# Mutating a minibinder against a Pseudomonas BPSL0761 family protein

The target is a BPSL0761 family protein from Pseudomonas, or possibly one domain of it.

Target sequence: MPIRRTIATVATRQFLKSLSRDTRLPVDIQQTAQQLLEQFPTGQDVLTLARRESYLQETVGFSQVFFSLGEGESAEQLQALINADASEV

Starting binder: SMMIALMVLRLQQKLQRFKNADSVSAKKIKALLHVSREDRRDARAKRKTANKEDKKEYKRLIKQLSDIIDELNKMLAAV

The predicted pose of the binder on its target:
Amino acid sequence: MPIRRTIATVATRQFLKSLSRDTRLPVDIQQTAQQLLEQFPTGQDVLTLARRESYLQETVGFSQVFFSLGEGESAEQLQALINADASEV
Amino acid sequence: SMMIALMVLRLQQKLQRFKNADSVSAKKIKALLHVSREDRRDARAKRKTANKEDKKEYKRLIKQLSDIIDELNKMLAAV
Repeated sequence: MPIRRTIATVATRQFLKSLSRDTRLPVDIQQTAQQLLEQFPTGQDVLTLARRESYLQETVGFSQVFFSLGEGESAEQLQALINADASEV
Repeated sequence: SMMIALMVLRLQQKLQRFKNADSVSAKKIKALLHVSREDRRDARAKRKTANKEDKKEYKRLIKQLSDIIDELNKMLAAV
């Protein structure tokens, strides 16, 4: 389901942030997490793609979607994760 | 980066579907043009601040997006 993938992607970024900041972990793990974060999509990147795919689905009827905005509770969960990602510079 | 590369691949798939269709409305062509231009703008912006290796990748993606936009403009002119 595209919404589950979208949520998991942003949640994974938050997890990598927590690993990179946890000074109780071995330094190589902290550094690996930081290196992955440099290439990993931000919450805003994911949101931008989901919005573009939603626009195309609504306008052109594209049937295959990678990310989505979701509805109801899922959309609220996604927004909370994106807000958290944006605030943790 | 990875997200822009994914967007380009999906735009290429949609363009190929338009080419295979018997006819495509101007509205659909304009919608795909809009997204393609927005993605190209984003790629150009990210290229400016990217490291040397990533600049090469963004340059490739920008060319692919420009090719898509050119093809869509040709299709739009033929409608």

All structures and outcomes here are computational predictions, not measurements.

## Arg10Gln

Problem: Comment on whether the binder mutation Arg10Gln favours or disfavours predicted binding.

Solution: It disfavours it. Arg10, in the binder's first helix, forms a salt bridge with target Glu53, hydrogen-bonds to the Gln64 backbone and rests against Val65 and Phe66. With the shorter, neutral glutamine, no reliable pose emerges. The starting design remains the template, which changes only when a variant beats it.

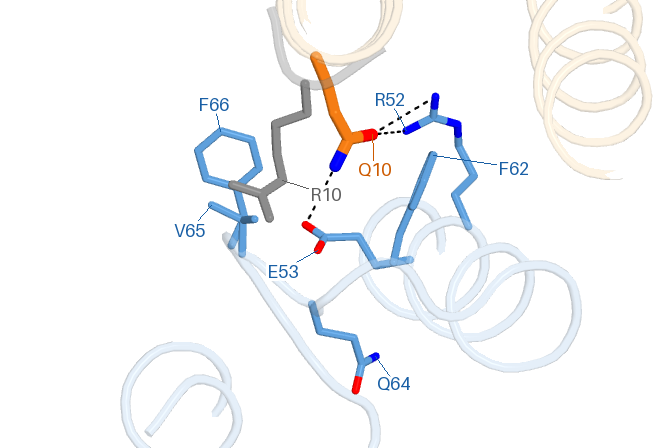
Arg10Gln near target Glu53, Gln64 and Phe66, with the old side chain gray, the new one orange and target residues blue. Dashes in these pictures mark polar contacts in a single prediction; the text counts only contacts that most of the models share.

## Arg10Phe + Asp39Arg

Problem: Label this variant as gain, loss or neutral for predicted binding.

Solution: A large loss, with no dependable pose. Asp39, in the binder's second helix, pairs with target Arg52, so arginine there may be repelled. Neither mutation is tested alone, however.

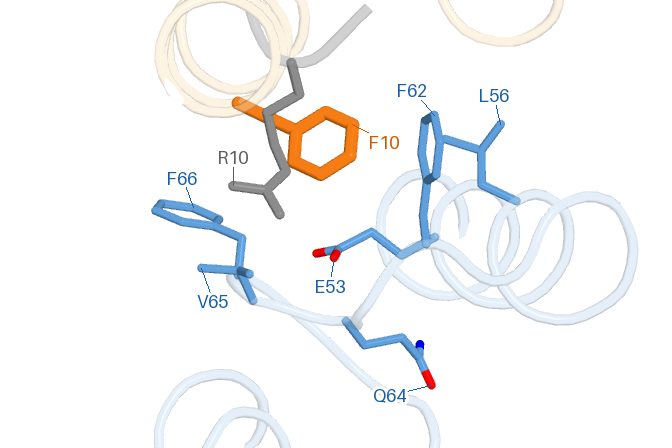
Arg10Phe with target Glu53, Phe62 and Phe66.

## Arg10Leu + Lys28Tyr

Problem: Please say whether this pair is expected to improve or spoil binding.

Solution: It is expected to spoil it badly. The variant removes the charge facing target Glu53 and puts a bulky ring where binder Lys28 meets target Val60. Its placement is too uncertain to show which matters.

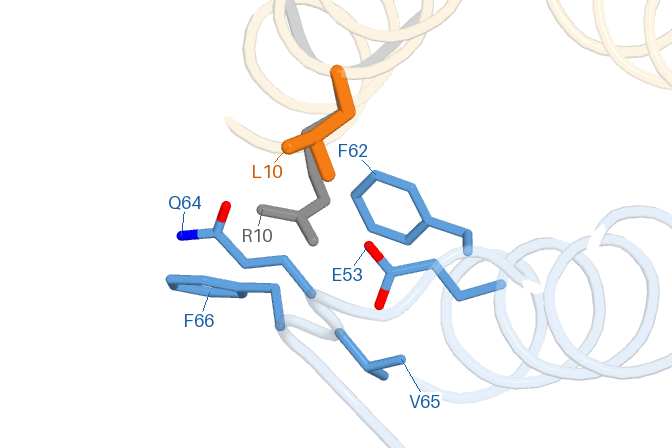
Arg10Leu, overlaid on the template's pose, with target Glu53 and Phe66.

## Met7Leu

Problem: Is Met7Leu a predicted gain-of-affinity mutation?

Solution: No, modelled affinity is about the same. Leucine keeps methionine's hydrophobic contact with target Leu49 and also reaches Arg52. Binder Ala31 gains target Val60, while binder Asp39 loses its packing against that arginine. The template keeps Met7.

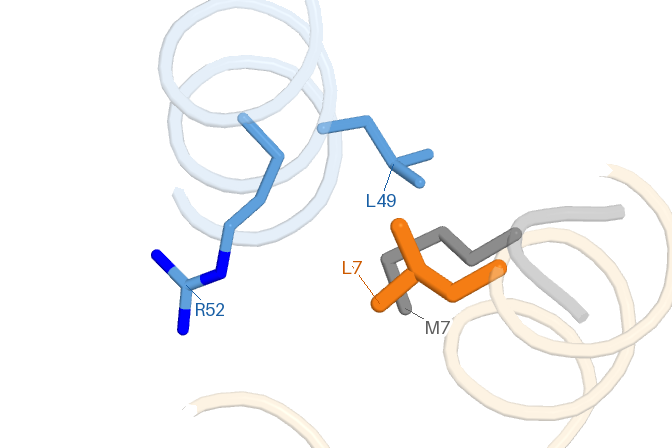
Met7Leu with target Leu49 and Arg52.

## Glu38Lys

Problem: Is it true that Glu38Lys would leave predicted binding unaffected?

Solution: No, it would drop sharply. Glu38 only grazes target Arg52, yet lysine leaves the binder without a convincing pose. Repulsion between the positive charges is a plausible cause.

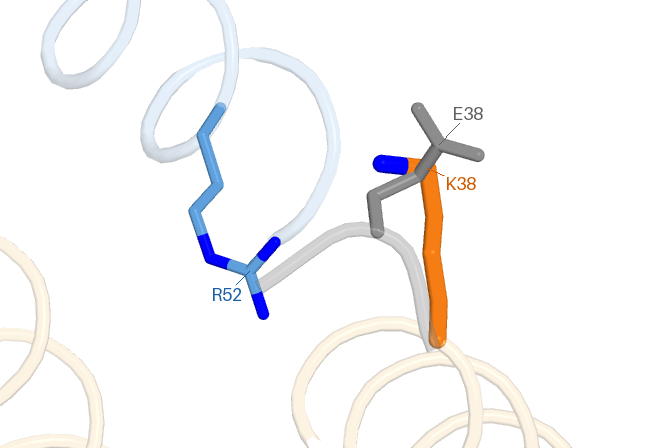
Glu38Lys with target Arg52.

## Arg10Ile + Lys28Arg

Problem: Does this pair favour or disfavour modelled binding?

Solution: It disfavours it. Isoleucine cannot form the salt bridge to target Glu53, and arginine brings a broader charged group beside target Val60. The new contacts cannot be established, so this variant alone does not separate the effects.

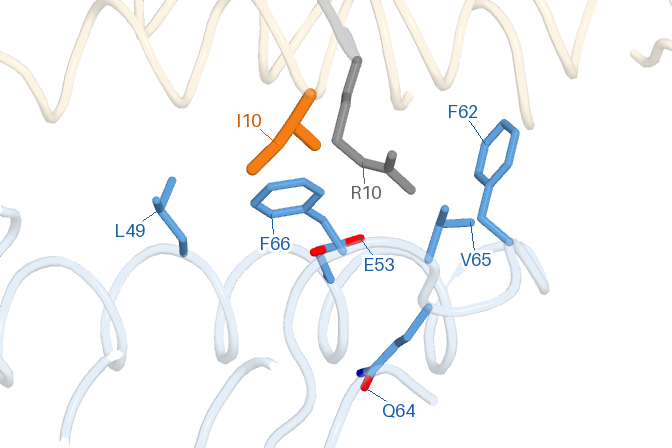
Arg10Ile with target Leu49, Glu53 and Phe66.

## Leu6Met

Problem: Label Leu6Met as gain, loss or neutral for computed binding.

Solution: Neutral. Both hydrophobic side chains lie against target Phe66, apparently doing the same job. Leu6 stays.

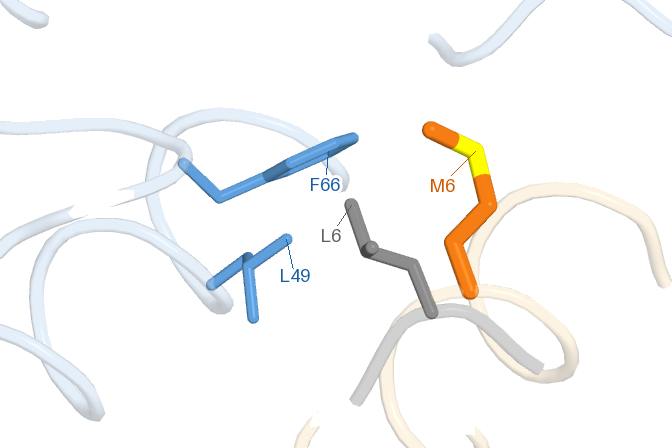
Leu6Met with target Leu49 and Phe66.

## Arg10Ile

Problem: Would you expect Arg10Ile alone to improve or spoil binding?

Solution: It is predicted to improve it, and this variant becomes the template. Isoleucine gives up the salt bridge and backbone hydrogen bond but packs against target Glu53 and Phe66. Binder Ala31 and Leu32 also gain target Val60 and Phe62, respectively. Since glutamine fares poorly, compact hydrophobic packing probably matters more than simply removing charge. The comparison also identifies Lys28Arg as the harmful part of the earlier pair.

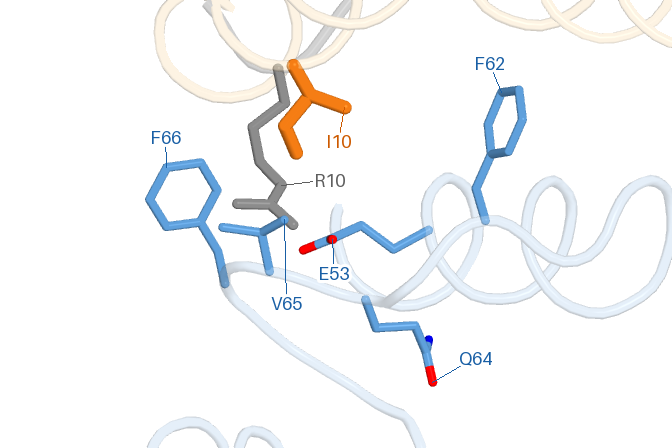
Arg10Ile with target Glu53, Phe62 and Phe66.

## Asp42Tyr

Problem: Is Asp42Tyr expected to be a gain-of-affinity mutation?

Solution: No, predicted affinity falls steeply. Asp42 forms a salt bridge with target Arg52. Tyrosine yields no trustworthy pose, perhaps because a large neutral ring cannot replace that charge pairing.

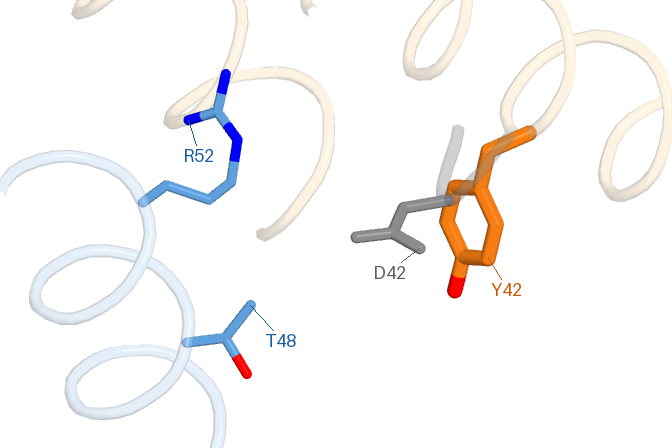
Asp42Tyr with target Thr48 and Arg52.

## Lys27Asn

Problem: Would Lys27Asn leave modelled binding unaffected?

Solution: No, it would drop greatly, and the pose becomes uncertain. In the template, Lys27 lies against target Thr59 and Val60. Its long hydrocarbon stem may supply packing that short, polar asparagine cannot.

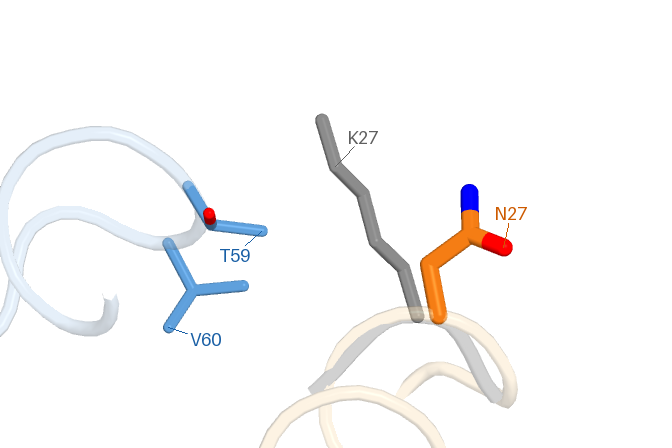
Lys27Asn, overlaid on the template's pose, with target Thr59 and Val60.

## Lys28Phe

Problem: Comment on whether Lys28Phe favours or disfavours predicted binding.

Solution: It strongly disfavours it. Although Lys28 touches the target's hydrophobic Val60, phenylalanine gives no reliable placement. Together with the arginine and tyrosine variants, this suggests that the site prefers a slender side chain.

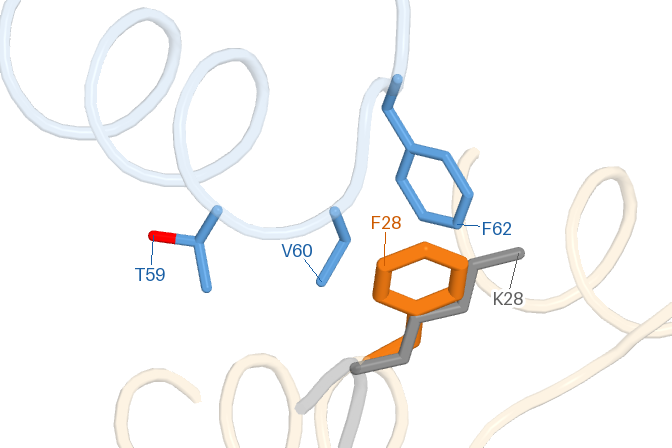
Lys28Phe with target Thr59, Val60 and Phe62.

## Leu6Ile + Val35Ile

Problem: Is this variant a gain, a loss or neutral for computed binding?

Solution: A large loss, and the binder shifts. Its residue 6 keeps target Leu49 but trades Phe66 for Pro41, while its residue 35 keeps target Leu56 but loses Arg52 and Tyr55. Binder Met2 gains target Gln39 and Phe40, but binder Met3 and Lys28 lose partners. Altered side-chain shape may upset the fit at either mutated site.

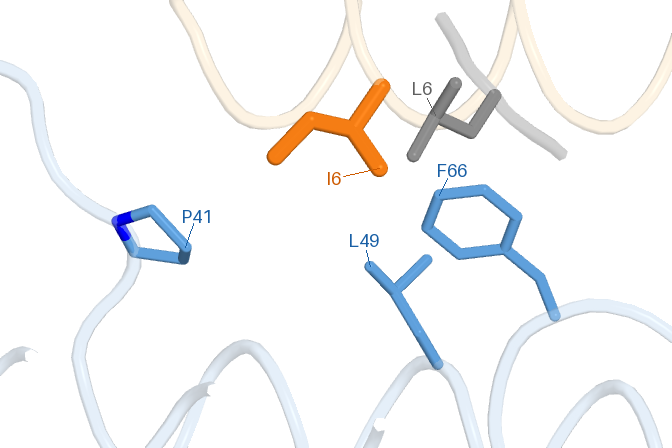
Leu6Ile with target Pro41, Leu49 and Phe66.

## Leu32Arg

Problem: Please say whether Leu32Arg tends to improve or spoil predicted binding.

Solution: It spoils it severely. Leu32 sits against target Leu56 and Phe62. Arginine produces no credible pose, probably because its charge and length suit this hydrophobic patch poorly.

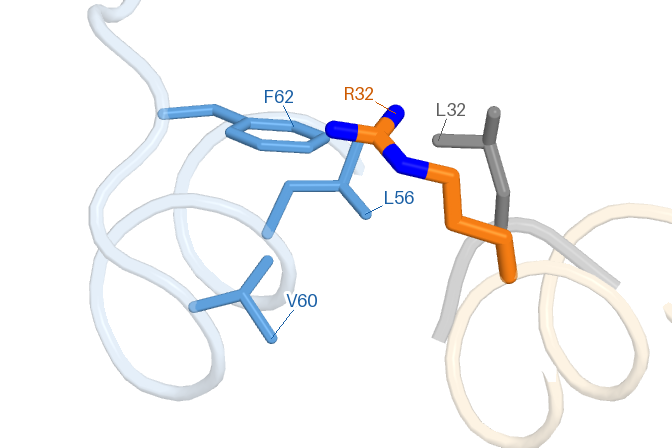
Leu32Arg, overlaid on the template's pose, with target Leu56, Val60 and Phe62.

## Lys14Ile

Problem: Is Lys14Ile a predicted gain-of-affinity mutation?

Solution: Yes, modelled affinity improves, and Ile14 joins the template. Lysine touches target Phe62, whereas isoleucine also reaches Leu56. Binder Ile10 and Gln13 gain contact with target Phe62 as binder Phe18 and Leu32 lose it. Replacing a charge with hydrocarbon likely suits this nonpolar surface.

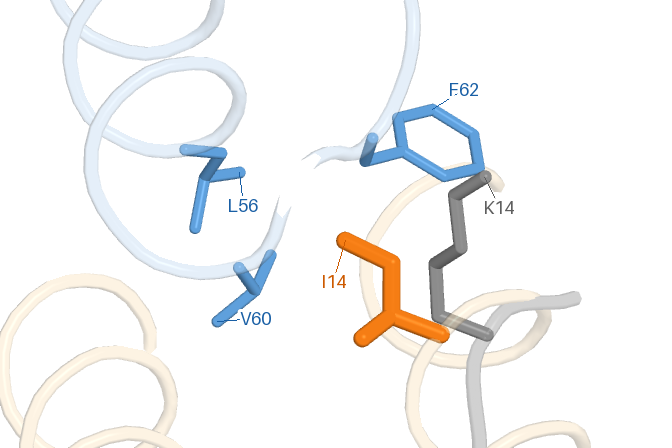
Lys14Ile with target Leu56, Val60 and Phe62.

## Leu9Phe + Asp39Thr

Problem: Is it true that this pair would leave predicted binding unaffected?

Solution: No, it would rise, and both mutations enter the template. Leu9 has no consistent partner, but phenylalanine reaches target Phe66. Thr39 gives up aspartate's salt bridge and only brushes target Arg52, while binder Lys46 regains a salt bridge with target Asp45. The aromatic contact may help, but neither mutation can be credited alone.

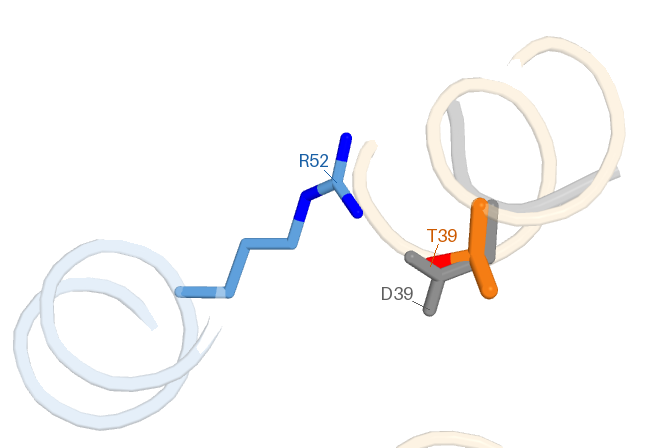
Asp39Thr with target Arg52.

## Arg17Gln + Thr39Lys

Problem: Does this pair favour or disfavour computed binding?

Solution: It strongly disfavours it. Gln17 preserves arginine's contact with target Phe62, and binder Lys39 only skims target Thr48 and Arg52. However, target Arg52 loses its salt bridge with binder Asp42 and its packing with binder Val35. The lysine's charge may disturb this cluster, though its effect is not isolated.

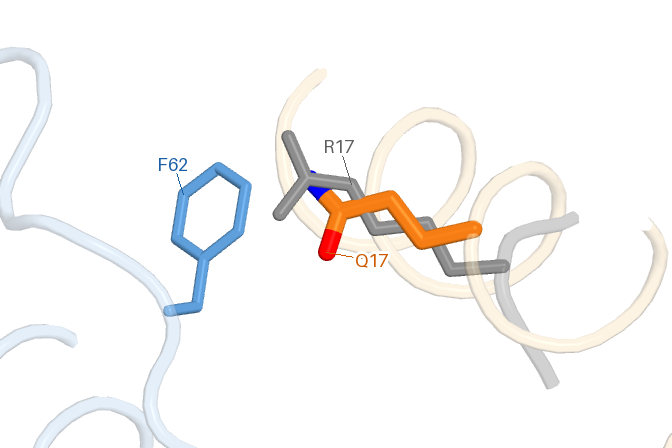
Arg17Gln with target Phe62.

## Leu6Met + Arg37Lys

Problem: Label this variant as gain, loss or neutral for predicted binding.

Solution: Neutral, so neither mutation is kept. Met6 retains target Leu49 and Phe66 and adds Phe67 without evident benefit. Binder position 37 makes no lasting target contact with either side chain.

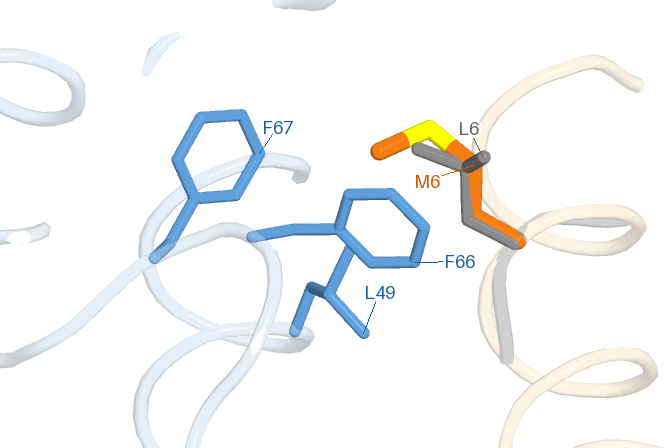
Leu6Met with target Leu49, Phe66 and Phe67.

## Leu11Phe

Problem: Would you expect Leu11Phe to improve or spoil binding?

Solution: It is predicted to do neither, and Leu11 stays. Phenylalanine turns a glancing touch with target Leu56 into packing, and binder Thr39 gains a hydrogen bond to target Arg52. These contacts do not explain the unchanged outcome.

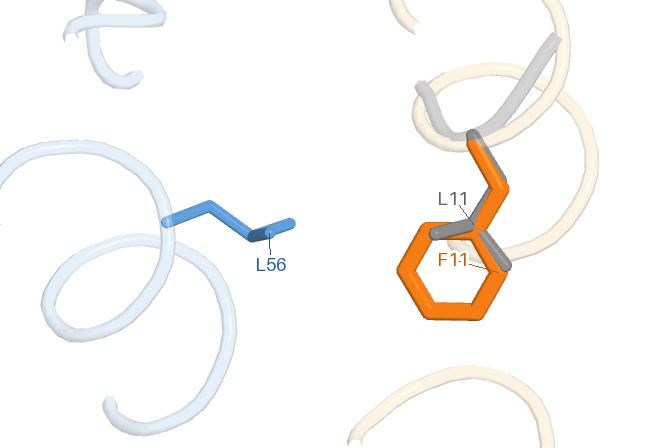
Leu11Phe with target Leu56.

## Glu38Asp

Problem: Is Glu38Asp expected to be a gain-of-affinity mutation?

Solution: No, predicted affinity is essentially unchanged, and Glu38 stays. In this template, either acid forms a salt bridge with target Arg52. Given the earlier loss with lysine, charge seems to matter more than length.

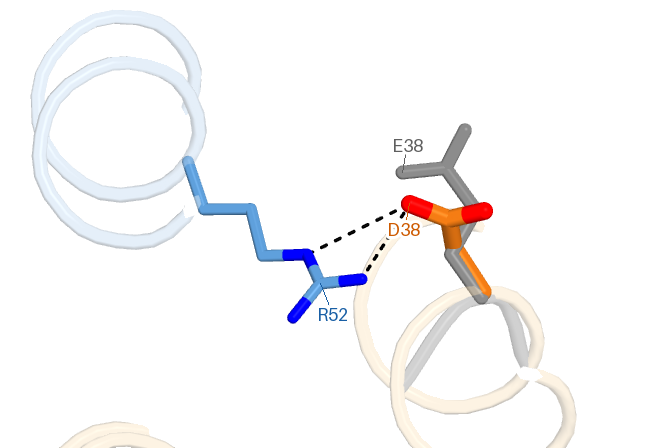
Glu38Asp with target Arg52.

## Arg10Ile + Lys14Ile + Leu9Phe + Asp39Thr

The best design carries these four mutations. Its interface is confidently modelled, and it is predicted to bind far better than the starting design.

Final binder: SMMIALMVFILQQILQRFKNADSVSAKKIKALLHVSRETRRDARAKRKTANKEDKKEYKRLIKQLSDIIDELNKMLAAV

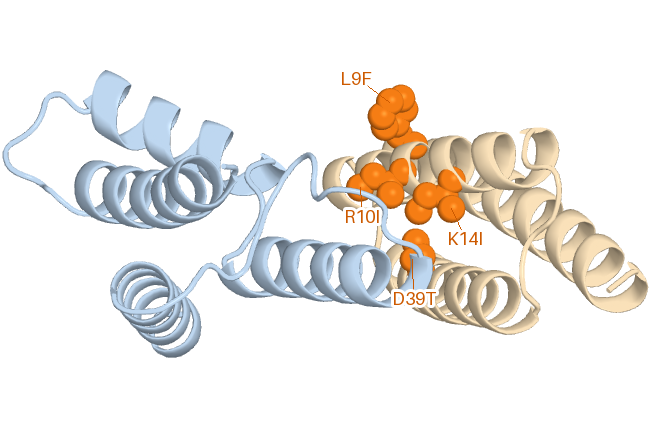
The final complex, with the target pale blue, the binder pale orange and the mutated side chains as orange spheres.

On the binder's first helix, the predictions favour hydrophobic side chains facing target Leu56 and the loop residues Phe62 and Phe66. Isoleucine helps at both binder positions 10 and 14, and Phe9 is favoured in combination with Thr39. Binder Met3 covers target Pro41 and Phe67, while binder positions 6 and 7 accept leucine or methionine beside target Leu49.

On the second helix, they favour keeping Lys27 and Lys28 near target Val60, and Leu32 and Val35 near target Leu56. Target Arg52 is best served by binder Asp42 and either acid at position 38, while binder Lys46 pairs with target Asp45.

The predictions argue against positive charge at binder positions 32, 38 and possibly 39, broad side chains at 28, asparagine at 27, glutamine at 10, tyrosine at 42, and the combination Leu6Ile + Val35Ile.